A methionine, flexible and hydrophobic among largely polar neighbours, marked the helix at the centre of this site. The target was a Roadblock/LAMTOR2 domain-containing protein from a Nitrosopumilales archaeon, and the starting design was a 64-residue minibinder.

Target sequence: MALIDTKRFEGISQEIFKLDSNIKYFALIDLEGKVLVENSKNSLSFVDVDADRIMFYHQIGARRSKREDFDDICGETSYIHIQRKKIQQLIVYLPSATIFLMIDNKLKSNELIKLVHKLQKIDKRKLNHVLNSVLVH

Starting binder: MTRDELIEILKKNGVYDLVDDQPISKLDPSLVDREGAEALAEMYRRSGAPDAEEKFAKQAEEAQ

Backbone model:
């Protein structure tokens, strides 16, 4: 089996972290909940045990599939924001992948919406290229 | 252990829906059979999570 070109995935990670200094963790997840790339800034202290992370991402994919059952009635889900006491989570549904972020609570709601828009635009060139190369494998 | 193997273990033991939005380490270990407990203990050992490893290793020793 040929190795996946991890440099393409790491370039996306660097671009994501540049979008806002409050982003602490990034994962790109395919539609089935498999992790394509993940990275954390500075420390892995809030990135848990690998097995728990594997199921966490699988369940993100499973929940996306369930939400899509309502797309005809409600339209597609754009993003999901979960505000927790210690950190906030942002999930952005792109056509061929899901973005998951953990974000420092210092980032306020108006700036969070700006971040969502930036994330949705990144899909046009770089993300589609990377996703197409993974699907060939 | 692969992702698909983990999912199958959880489904075989009827606990797949119990880990939705929570860590596997929060499961009552008595809900998992010997084979599943051994697999989960090894998974946590490789991940450097000794409390979770011990929890499922104990279940593996006590299970049929």
């Amino acid at each position: 089996m040929a190795l996946i070109d991890t440099k393409r995935f790491e370039g996306i990670s660097q671009e994501i972290f540049k979008l806002d200094s409050n982003i602490k963790y990034f994962a790109l997840i395919d539609l089935e909940g498999k992790v394509l790339v993940e990275n954390s800034k500075n420390s892995l202290s809030f990135v848990d045990v690998d097995a728990d992370r594997i199921m966490f991402y699988h369940q993100i994919g499973a929940r996306r599939s369930k939400r899509e059952d309502f797309d005809d009635i409600c339209g597609e889900t754009s993003y999901i924001h979960i505000q927790r006491k210690k950190i906030q989570q942002l999930i952005v549904y792109l056509p061929s992948a899901t973005i998951f972020l953990m974000i420092d609570n210092k980032l306020k709601s108006n700036e969070l919406i700006k971040l969502v828009h930036k994330l949705q635009k990144i899909d046009k060139r770089k993300l589609n290229h990377v996703l197409n190369s993974v699907l060939v494998h | 252990m692969t992702r698909d193997e983990l999912i199958e273990i959880l489904k075989k033991n009827g606990v797949y829906d119990l880990v939705d939005d929570q860590p596997i380490s929060k499961l009552d270990p008595s809900l998992v059979d010997r084979e599943g407990a051994e697999a989960l203990a090894e998974m946590y050992r490789r991940s450097g999570a000794p409390d979770a490893e011990e929890k499922f290793a104990k279940q593996a020793e006590e299970a049929q």

All structures and outcomes here were computed, not measured, and real binding may differ.

## Variant 1: position 43

The first swap was methionine 43 to phenylalanine, in the binder's second helix. The starting design had no reliable placement on the target, so the methionine's partners were unknown. The variant ranked lower. It could not be placed reliably either, leaving the cost of the rigid ring unexplained.

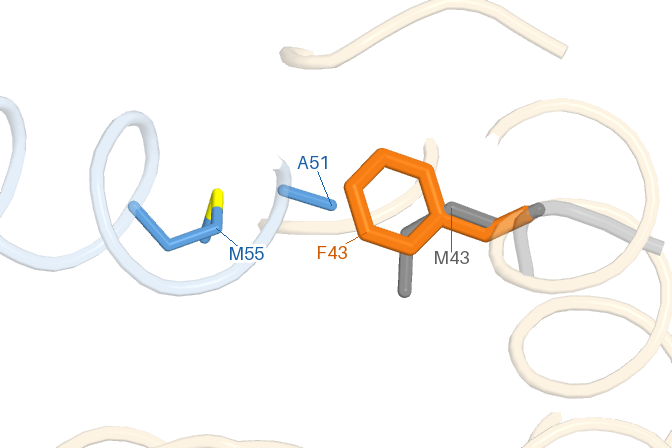
Methionine 43 to phenylalanine, with the old side chain in gray, the new one in orange and target Ala51 and Met55 in blue. Throughout, dashed lines are the polar contacts of just the one model drawn; only those that persist from model to model count as bonds in the text.

## Variant 2: positions 3 and 6

Two swaps altered the first helix at positions with no known contacts: arginine 3 to glutamate and leucine 6 to lysine. Together they were predicted to be deleterious. The docking stayed uncertain, and the charge reversal could not be judged apart from the loss of the leucine.

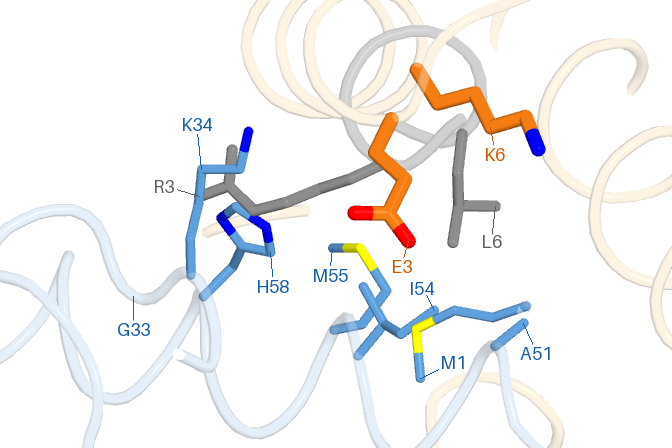
Arginine 3 to glutamate and leucine 6 to lysine, with target Lys34, Ile54, Met55 and His58.

## Variant 3: positions 6 and 23

Leucine 6 to proline, in the first helix, came with proline 23 to tyrosine, in a loop. Neither original residue had an assignable partner. This variant ranked lower than the start and had no dependable binding geometry. Proline tends to disrupt helices, which may have contributed.

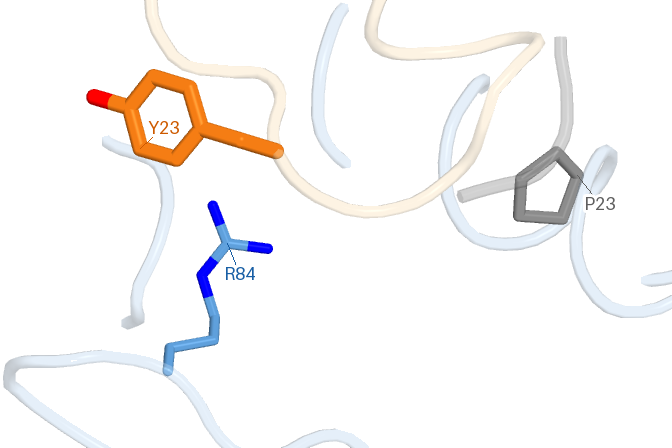
Proline 23 to tyrosine, with target Arg84.

## Variant 4: positions 16 and 23

Tyrosine 16 to leucine and proline 23 to glutamate changed two loop residues whose contacts were unknown. The prediction was a less stable complex. With the binder's position still unresolved, no interface explanation was available.

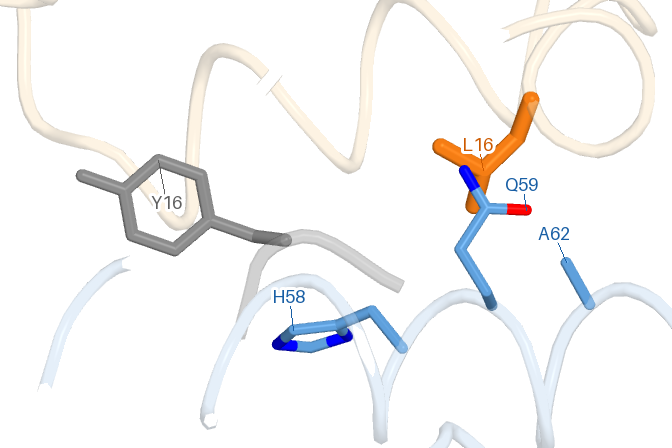
Tyrosine 16 to leucine, with target His58, Gln59 and Ala62.

## Variant 5: position 49

Alanine 49 to isoleucine enlarged a loop residue just past the second helix, again with no established partner. The swap was predicted to be beneficial, and the variant became the current lead. The binder now had a defined placement, with its Ile49 resting against target Asp50 and Ala51. The extra nonpolar surface may have helped seat this particular design at the start of the target helix.

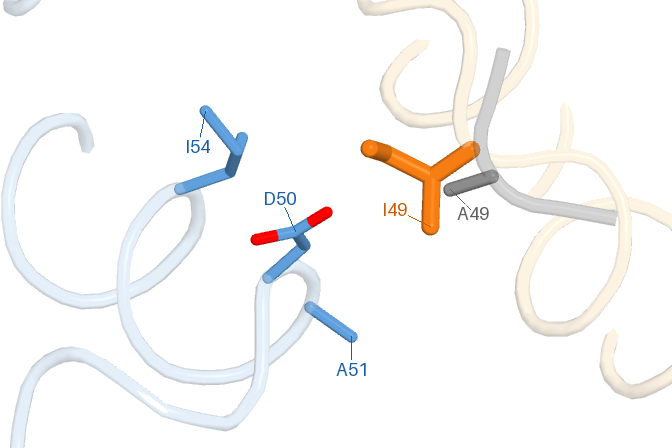
Alanine 49 to isoleucine, with target Asp50, Ala51 and Ile54.

## Variant 6: positions 7 and 43

This variant combined isoleucine 7 to tyrosine with methionine 43 to leucine. The isoleucine, on the first helix, had touched target Glu32, while the methionine lay against target Met55 and His58. The pair was predicted to be neutral and was not kept.

Binder Tyr7 reached target His58 and Ala62, whereas binder Leu43 retained only the histidine. Binder Arg3 also stopped packing against target Lys34. The gains and losses may have cancelled.

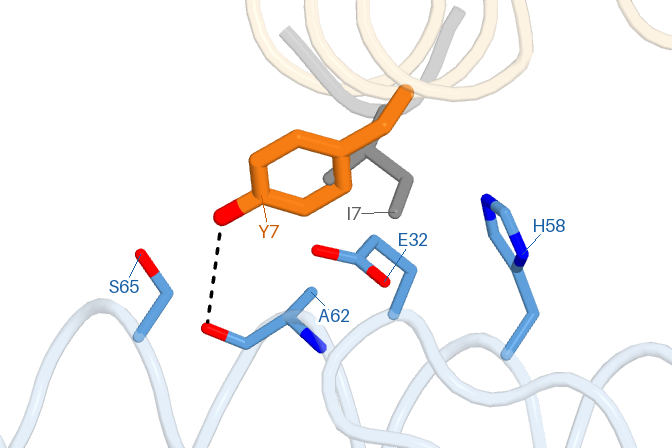
Isoleucine 7 to tyrosine, with target Glu32, His58, Ala62 and Ser65.

## Variant 7: positions 3 and 16

Arginine 3 to glutamate was paired here with tyrosine 16 to phenylalanine. The arginine had formed salt bridges with target Asp30 and Glu32 and packed against Glu32 and Lys34. The tyrosine had covered target Met55, His58, Gln59 and Ala62, with a backbone hydrogen bond to Gln59. The variant ranked far higher and took over as the current lead.

The binder shifted on the target. Its Glu3 only grazed target Ile54, and its Phe16 stayed on target Met55, His58 and Gln59. Binder Asp4 traded an unfavourable closeness to target Glu32 for a salt bridge with target Lys34, and binder Ile7 moved onto target His58. In exchange, binder Glu8 approached the like charge of target Glu32, and binder Val19 and Ile24 lost their packing on target Met55 and Ala51, respectively.

Removing the arginine's salt bridges plausibly freed the first helix to find a better register, while a ring without a hydroxyl may have suited the methionine patch. Neither swap could take sole credit. The same glutamate had appeared in the lower-ranked variant 2, so context evidently mattered.

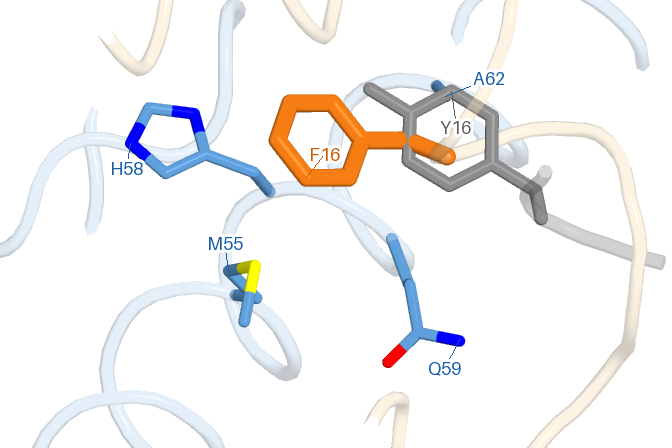
Tyrosine 16 to phenylalanine, with target Met55, His58, Gln59 and Ala62.

## Variant 8: positions 11 and 20

Lysine 11 to arginine, in the first helix, and aspartate 20 to alanine, in the following loop, altered residues that had formed salt bridges with target Glu32 and Arg63, respectively. The ranking hardly moved, and the current lead stood.

Binder Arg11 kept the bridge, packed against the same glutamate and added a hydrogen bond to target His58. Binder Ala20 merely brushed target Arg63. Richer contacts at one position may have offset the lost charge pair at the other.

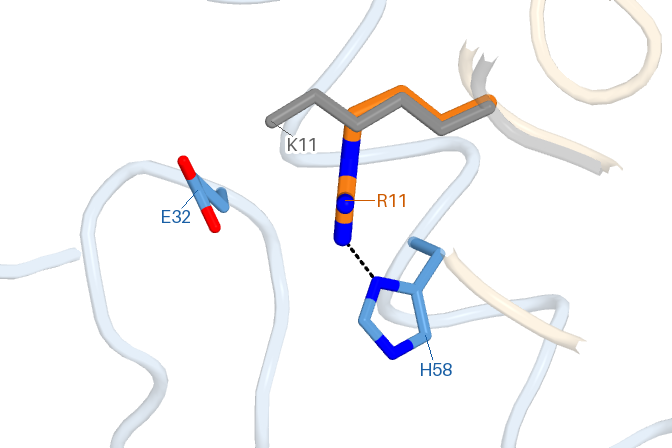
Lysine 11 to arginine, with target Glu32 and His58.

## Variant 9: positions 3 and 17

The swaps were glutamate 3 to lysine and aspartate 17 to glutamate. The former residue had lightly touched target Ile54, and the latter, in the loop, had leaned on target Lys66. They were predicted to destabilize the complex greatly, and the binder no longer docked convincingly. A positive charge at position 3 might have undone the first helix's new register, though the longer acid at 17 could also have been responsible.

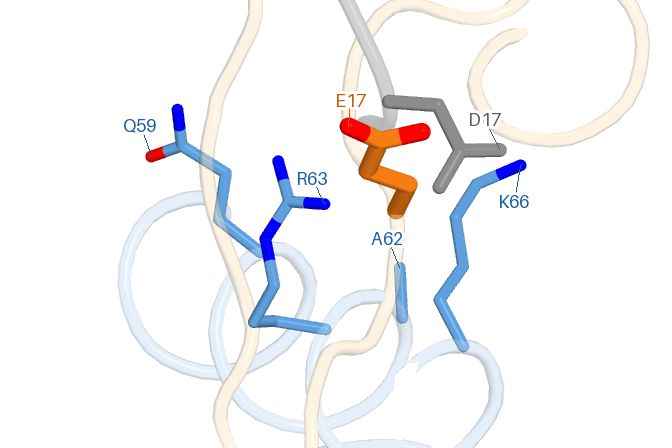
Aspartate 17 to glutamate, overlaid on the earlier design's pose, with target Gln59, Ala62, Arg63 and Lys66.

## Variant 10: positions 7 and 23

Isoleucine 7 to glutamine and proline 23 to leucine replaced residues resting on target His58 and Asp52, respectively. The result ranked lower than the current lead.

The binder moved, bringing its Gln7 against target Glu32 while its Leu23 remained on target Asp52. Binder Phe16 gained contact with target Ala62 and a backbone hydrogen bond to target Gln59. However, binder Asp4 and Lys11 both lost their salt bridges, and Asp4 replaced Glu8 as the binder acid crowding target Glu32. The broken charge pairs probably outweighed the gains.

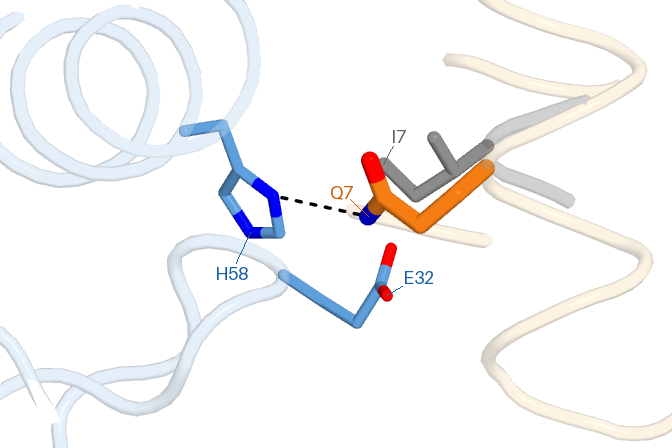
Isoleucine 7 to glutamine, with target Glu32 and His58.

## Variant 11: positions 17 and 19

Two aromatic rings entered the loop through aspartate 17 to tyrosine and valine 19 to phenylalanine. The aspartate had contacted target Lys66, and the valine had just reached target Gln59. The combination was predicted to be strongly deleterious. Binder Tyr17 lay on target Ala62 instead of the lysine, and binder Phe19 made a backbone hydrogen bond to target Arg63. This charged end of the site may have offered little to two bulky rings.

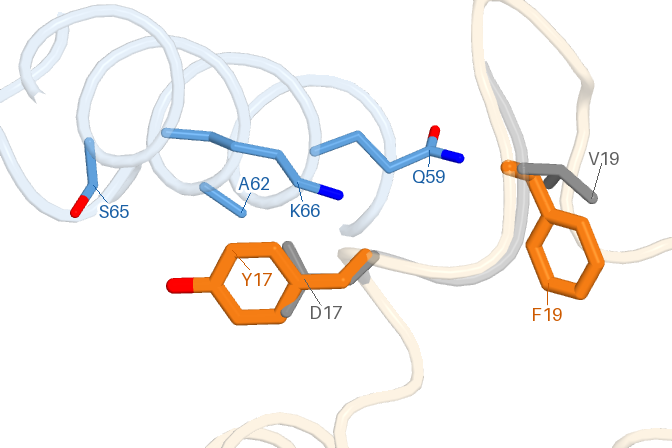
Aspartate 17 to tyrosine and valine 19 to phenylalanine, with target Gln59, Ala62, Ser65 and Lys66.

## Variant 12: positions 10 and 22

Leucine 10 to glutamate changed a first-helix residue in marginal contact with target Met55. Glutamine 22 to glycine changed a loop residue whose backbone hydrogen-bonded to target Gln59. The variant ranked far lower, with no trustworthy placement. A charge in place of leucine could have disturbed the binder's own hydrophobic packing, and glycine could have loosened the loop.

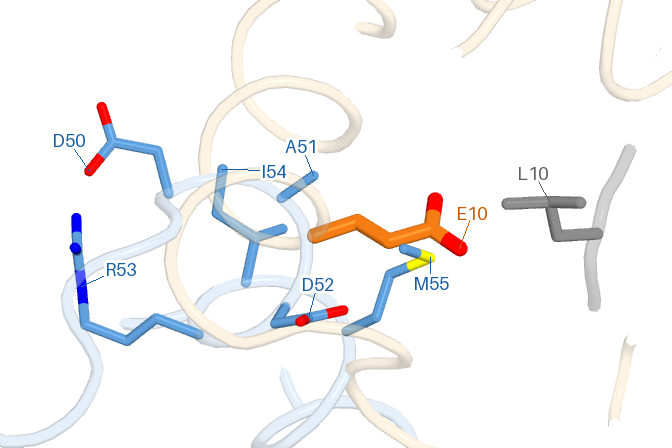
Leucine 10 to glutamate, overlaid on the earlier design's pose, with target residues Asp50 through Met55.

## Variant 13: position 17

Aspartate 17 to asparagine removed the charge from the residue lying against target Lys66. This single swap was predicted to be neutral and was not carried forward. The asparagine made the same contact, suggesting that a compact polar side chain sufficed and that negative charge was dispensable here.

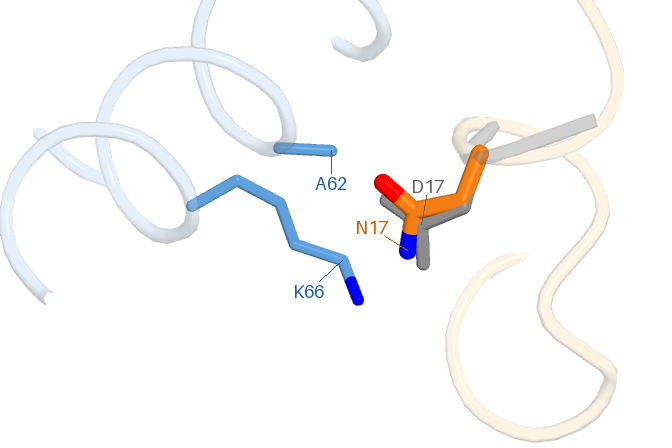
Aspartate 17 to asparagine, with target Ala62 and Lys66.

## Variant 14: positions 4 and 24

Aspartate 4 to serine accompanied isoleucine 24 to valine. The aspartate had paired with target Lys34. The isoleucine, in the loop, had packed against target Met55 and Gln59 and made a backbone hydrogen bond to target Asp52. The swaps were predicted to destabilize the complex.

Binder Ser4 found no lasting partner, and the shorter Val24 lost target Gln59 while keeping its other contacts. Elsewhere, binder Val19 and Asp21 picked up that glutamine, and binder Tyr44 reached target Val49. These additions apparently did not repay the lost salt bridge and reduced packing.

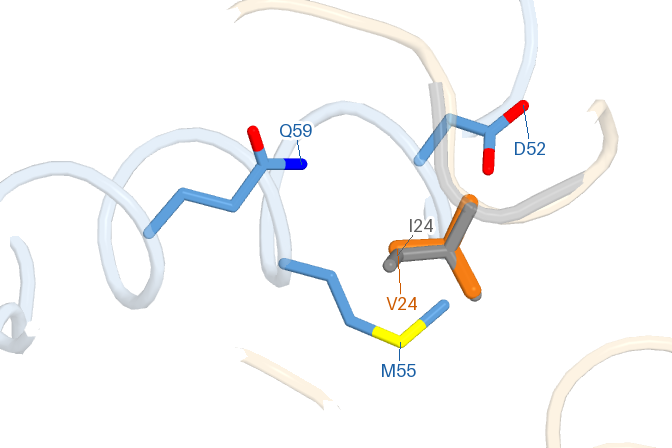
Isoleucine 24 to valine, with target Asp52, Met55 and Gln59.

## Variant 15: positions 7 and 44

Isoleucine 7 to leucine reshaped a residue touching target His58. Tyrosine 44 to asparagine replaced a second-helix ring that had spanned target Ala51, Asp52 and Met55 and hydrogen-bonded to Asp52. A large destabilization was predicted, and the binder's placement became uncertain. Losing the tyrosine seemed the likelier cause, since asparagine cannot cover the same surface, but the swaps were not tested separately.

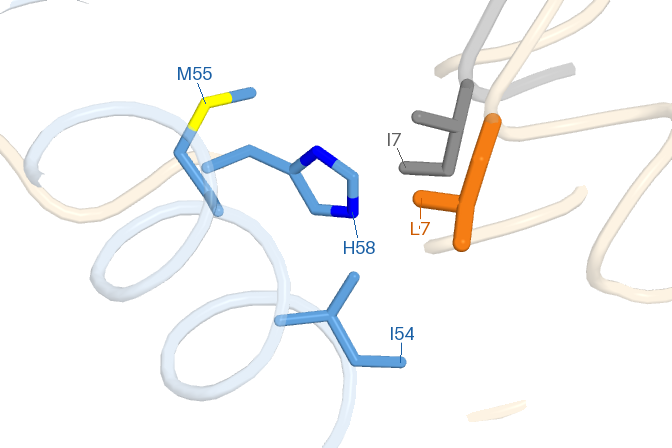
Isoleucine 7 to leucine, with target Ile54, Met55 and His58.

## Variant 16: positions 17 and 22

Aspartate 17 to glutamate and glutamine 22 to arginine lengthened two loop residues, one touching target Lys66 and the other bonded through its backbone to target Gln59. This pair ranked far lower. Both contacts survived, although binder Met43 lost its packing on target Ala51. So small a change in contacts did not explain the size of the drop.

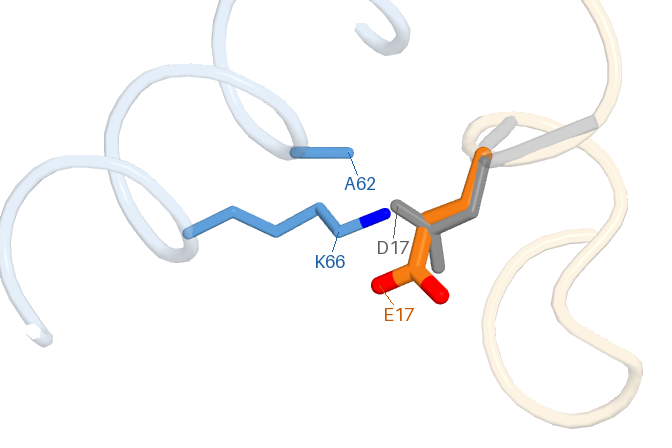
Aspartate 17 to glutamate, with target Ala62 and Lys66.

## Variant 17: positions 8 and 49

Glutamate 8 to serine came with isoleucine 49 to alanine, a return to the starting residue. The glutamate, on the first helix, had sat near target Glu32, and the isoleucine by now touched target Val49. The swaps were predicted to stabilize the complex, and both passed into the current lead.

Binder Ser8 made no persistent contact, and binder Ala49 still reached target Val49. Binder Tyr44 also gained that valine, while binder Glu3 settled against target Ile54. Relief of repulsion between the two acids was a plausible reason, though no variant isolated it. Whatever isoleucine had supplied in variant 5 seemed unnecessary once the binder had shifted.

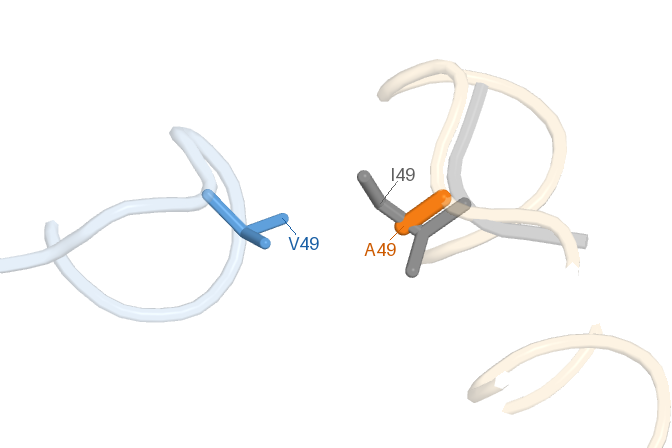
Isoleucine 49 to alanine, with target Val49.

## Variant 18: positions 3 and 20

Glutamate 3 to leucine and aspartate 20 to serine replaced two acids, the first lying against target Ile54 and the second packed and salt-bridged with target Arg63. The predicted effect was strongly deleterious.

Binder Leu3 turned to target Glu32, binder Ser20 only skimmed target Gln59 and Arg63, and binder Ile24 gained a backbone hydrogen bond to target Asp52. Variant 8 had tolerated losing the same salt bridge, which pointed towards position 3, although the arginine introduced there may have masked a cost.

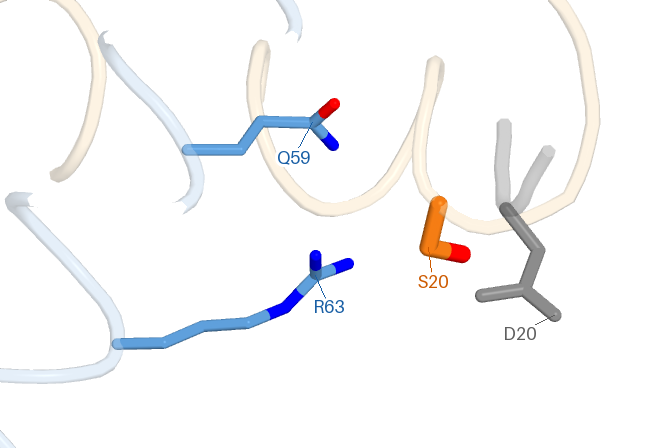
Aspartate 20 to serine, with target Gln59 and Arg63.

## Variant 19: position 22

Glutamine 22 to tyrosine put a ring on the loop residue that hydrogen-bonded through its backbone to target Gln59. The variant ranked lower. That bond persisted, and binder Asp17 even gained a salt bridge with target Lys66, so the contacts did not account for the result. Glycine and arginine here had also appeared in lower-ranked variants, hinting that glutamine supported the loop's shape.

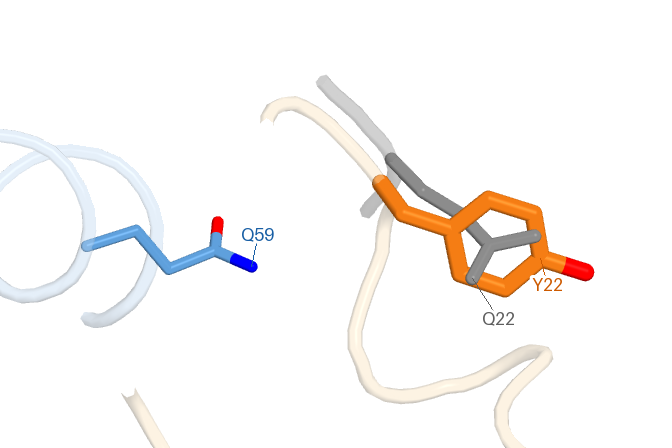
Glutamine 22 to tyrosine, with target Gln59.

## What the predictions favoured

Variant 17 was the best design overall, ranking far higher than the start and having a confidently predicted interface. Its net swaps were arginine 3 to glutamate, glutamate 8 to serine and tyrosine 16 to phenylalanine.

Final binder: MTEDELISILKKNGVFDLVDDQPISKLDPSLVDREGAEALAEMYRRSGAPDAEEKFAKQAEEAQ

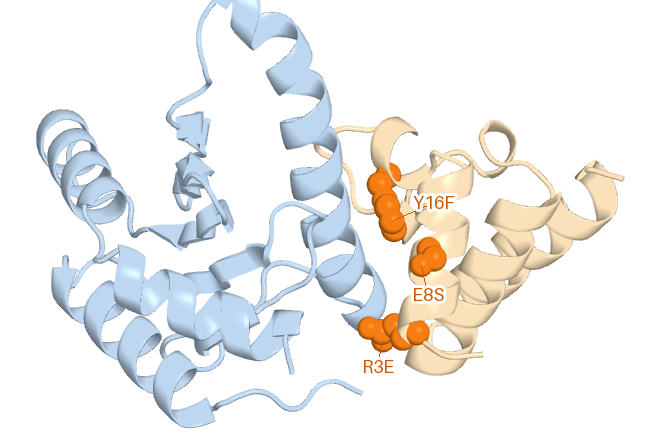
The final complex, with the target in pale blue, the binder in pale orange and side chains that differ from the start as orange spheres.

The predictions favoured a hydrophobic cluster around target Met55, supplied by binder Phe16, Ile24, Leu40, Met43 and Tyr44, with binder Ile7 on nearby target His58. Hydrogen bonds bordered it, linking binder Tyr44 and Ser25 to target Asp52, binder Ser47 to the backbone of target Ala51, and the backbone of binder Gln22 to target Gln59.

At the rim, the preferred design matched charges: binder Asp4, Lys11, Asp20 and Asp21 paired with target Lys34, Glu32, Arg63 and Arg84, respectively. On the binder, the predictions also favoured glutamate at 3, a small uncharged residue at 8, aspartate or asparagine at 17 and glutamine at 22. Alanine sufficed at 49 in the final arrangement.

Features to avoid, inferred mostly from paired swaps, were an acid crowding target Glu32, a positive or hydrophobic residue at binder position 3, a charge at 10, larger side chains at 17, 19 or 22, and smaller ones at 24 or 44.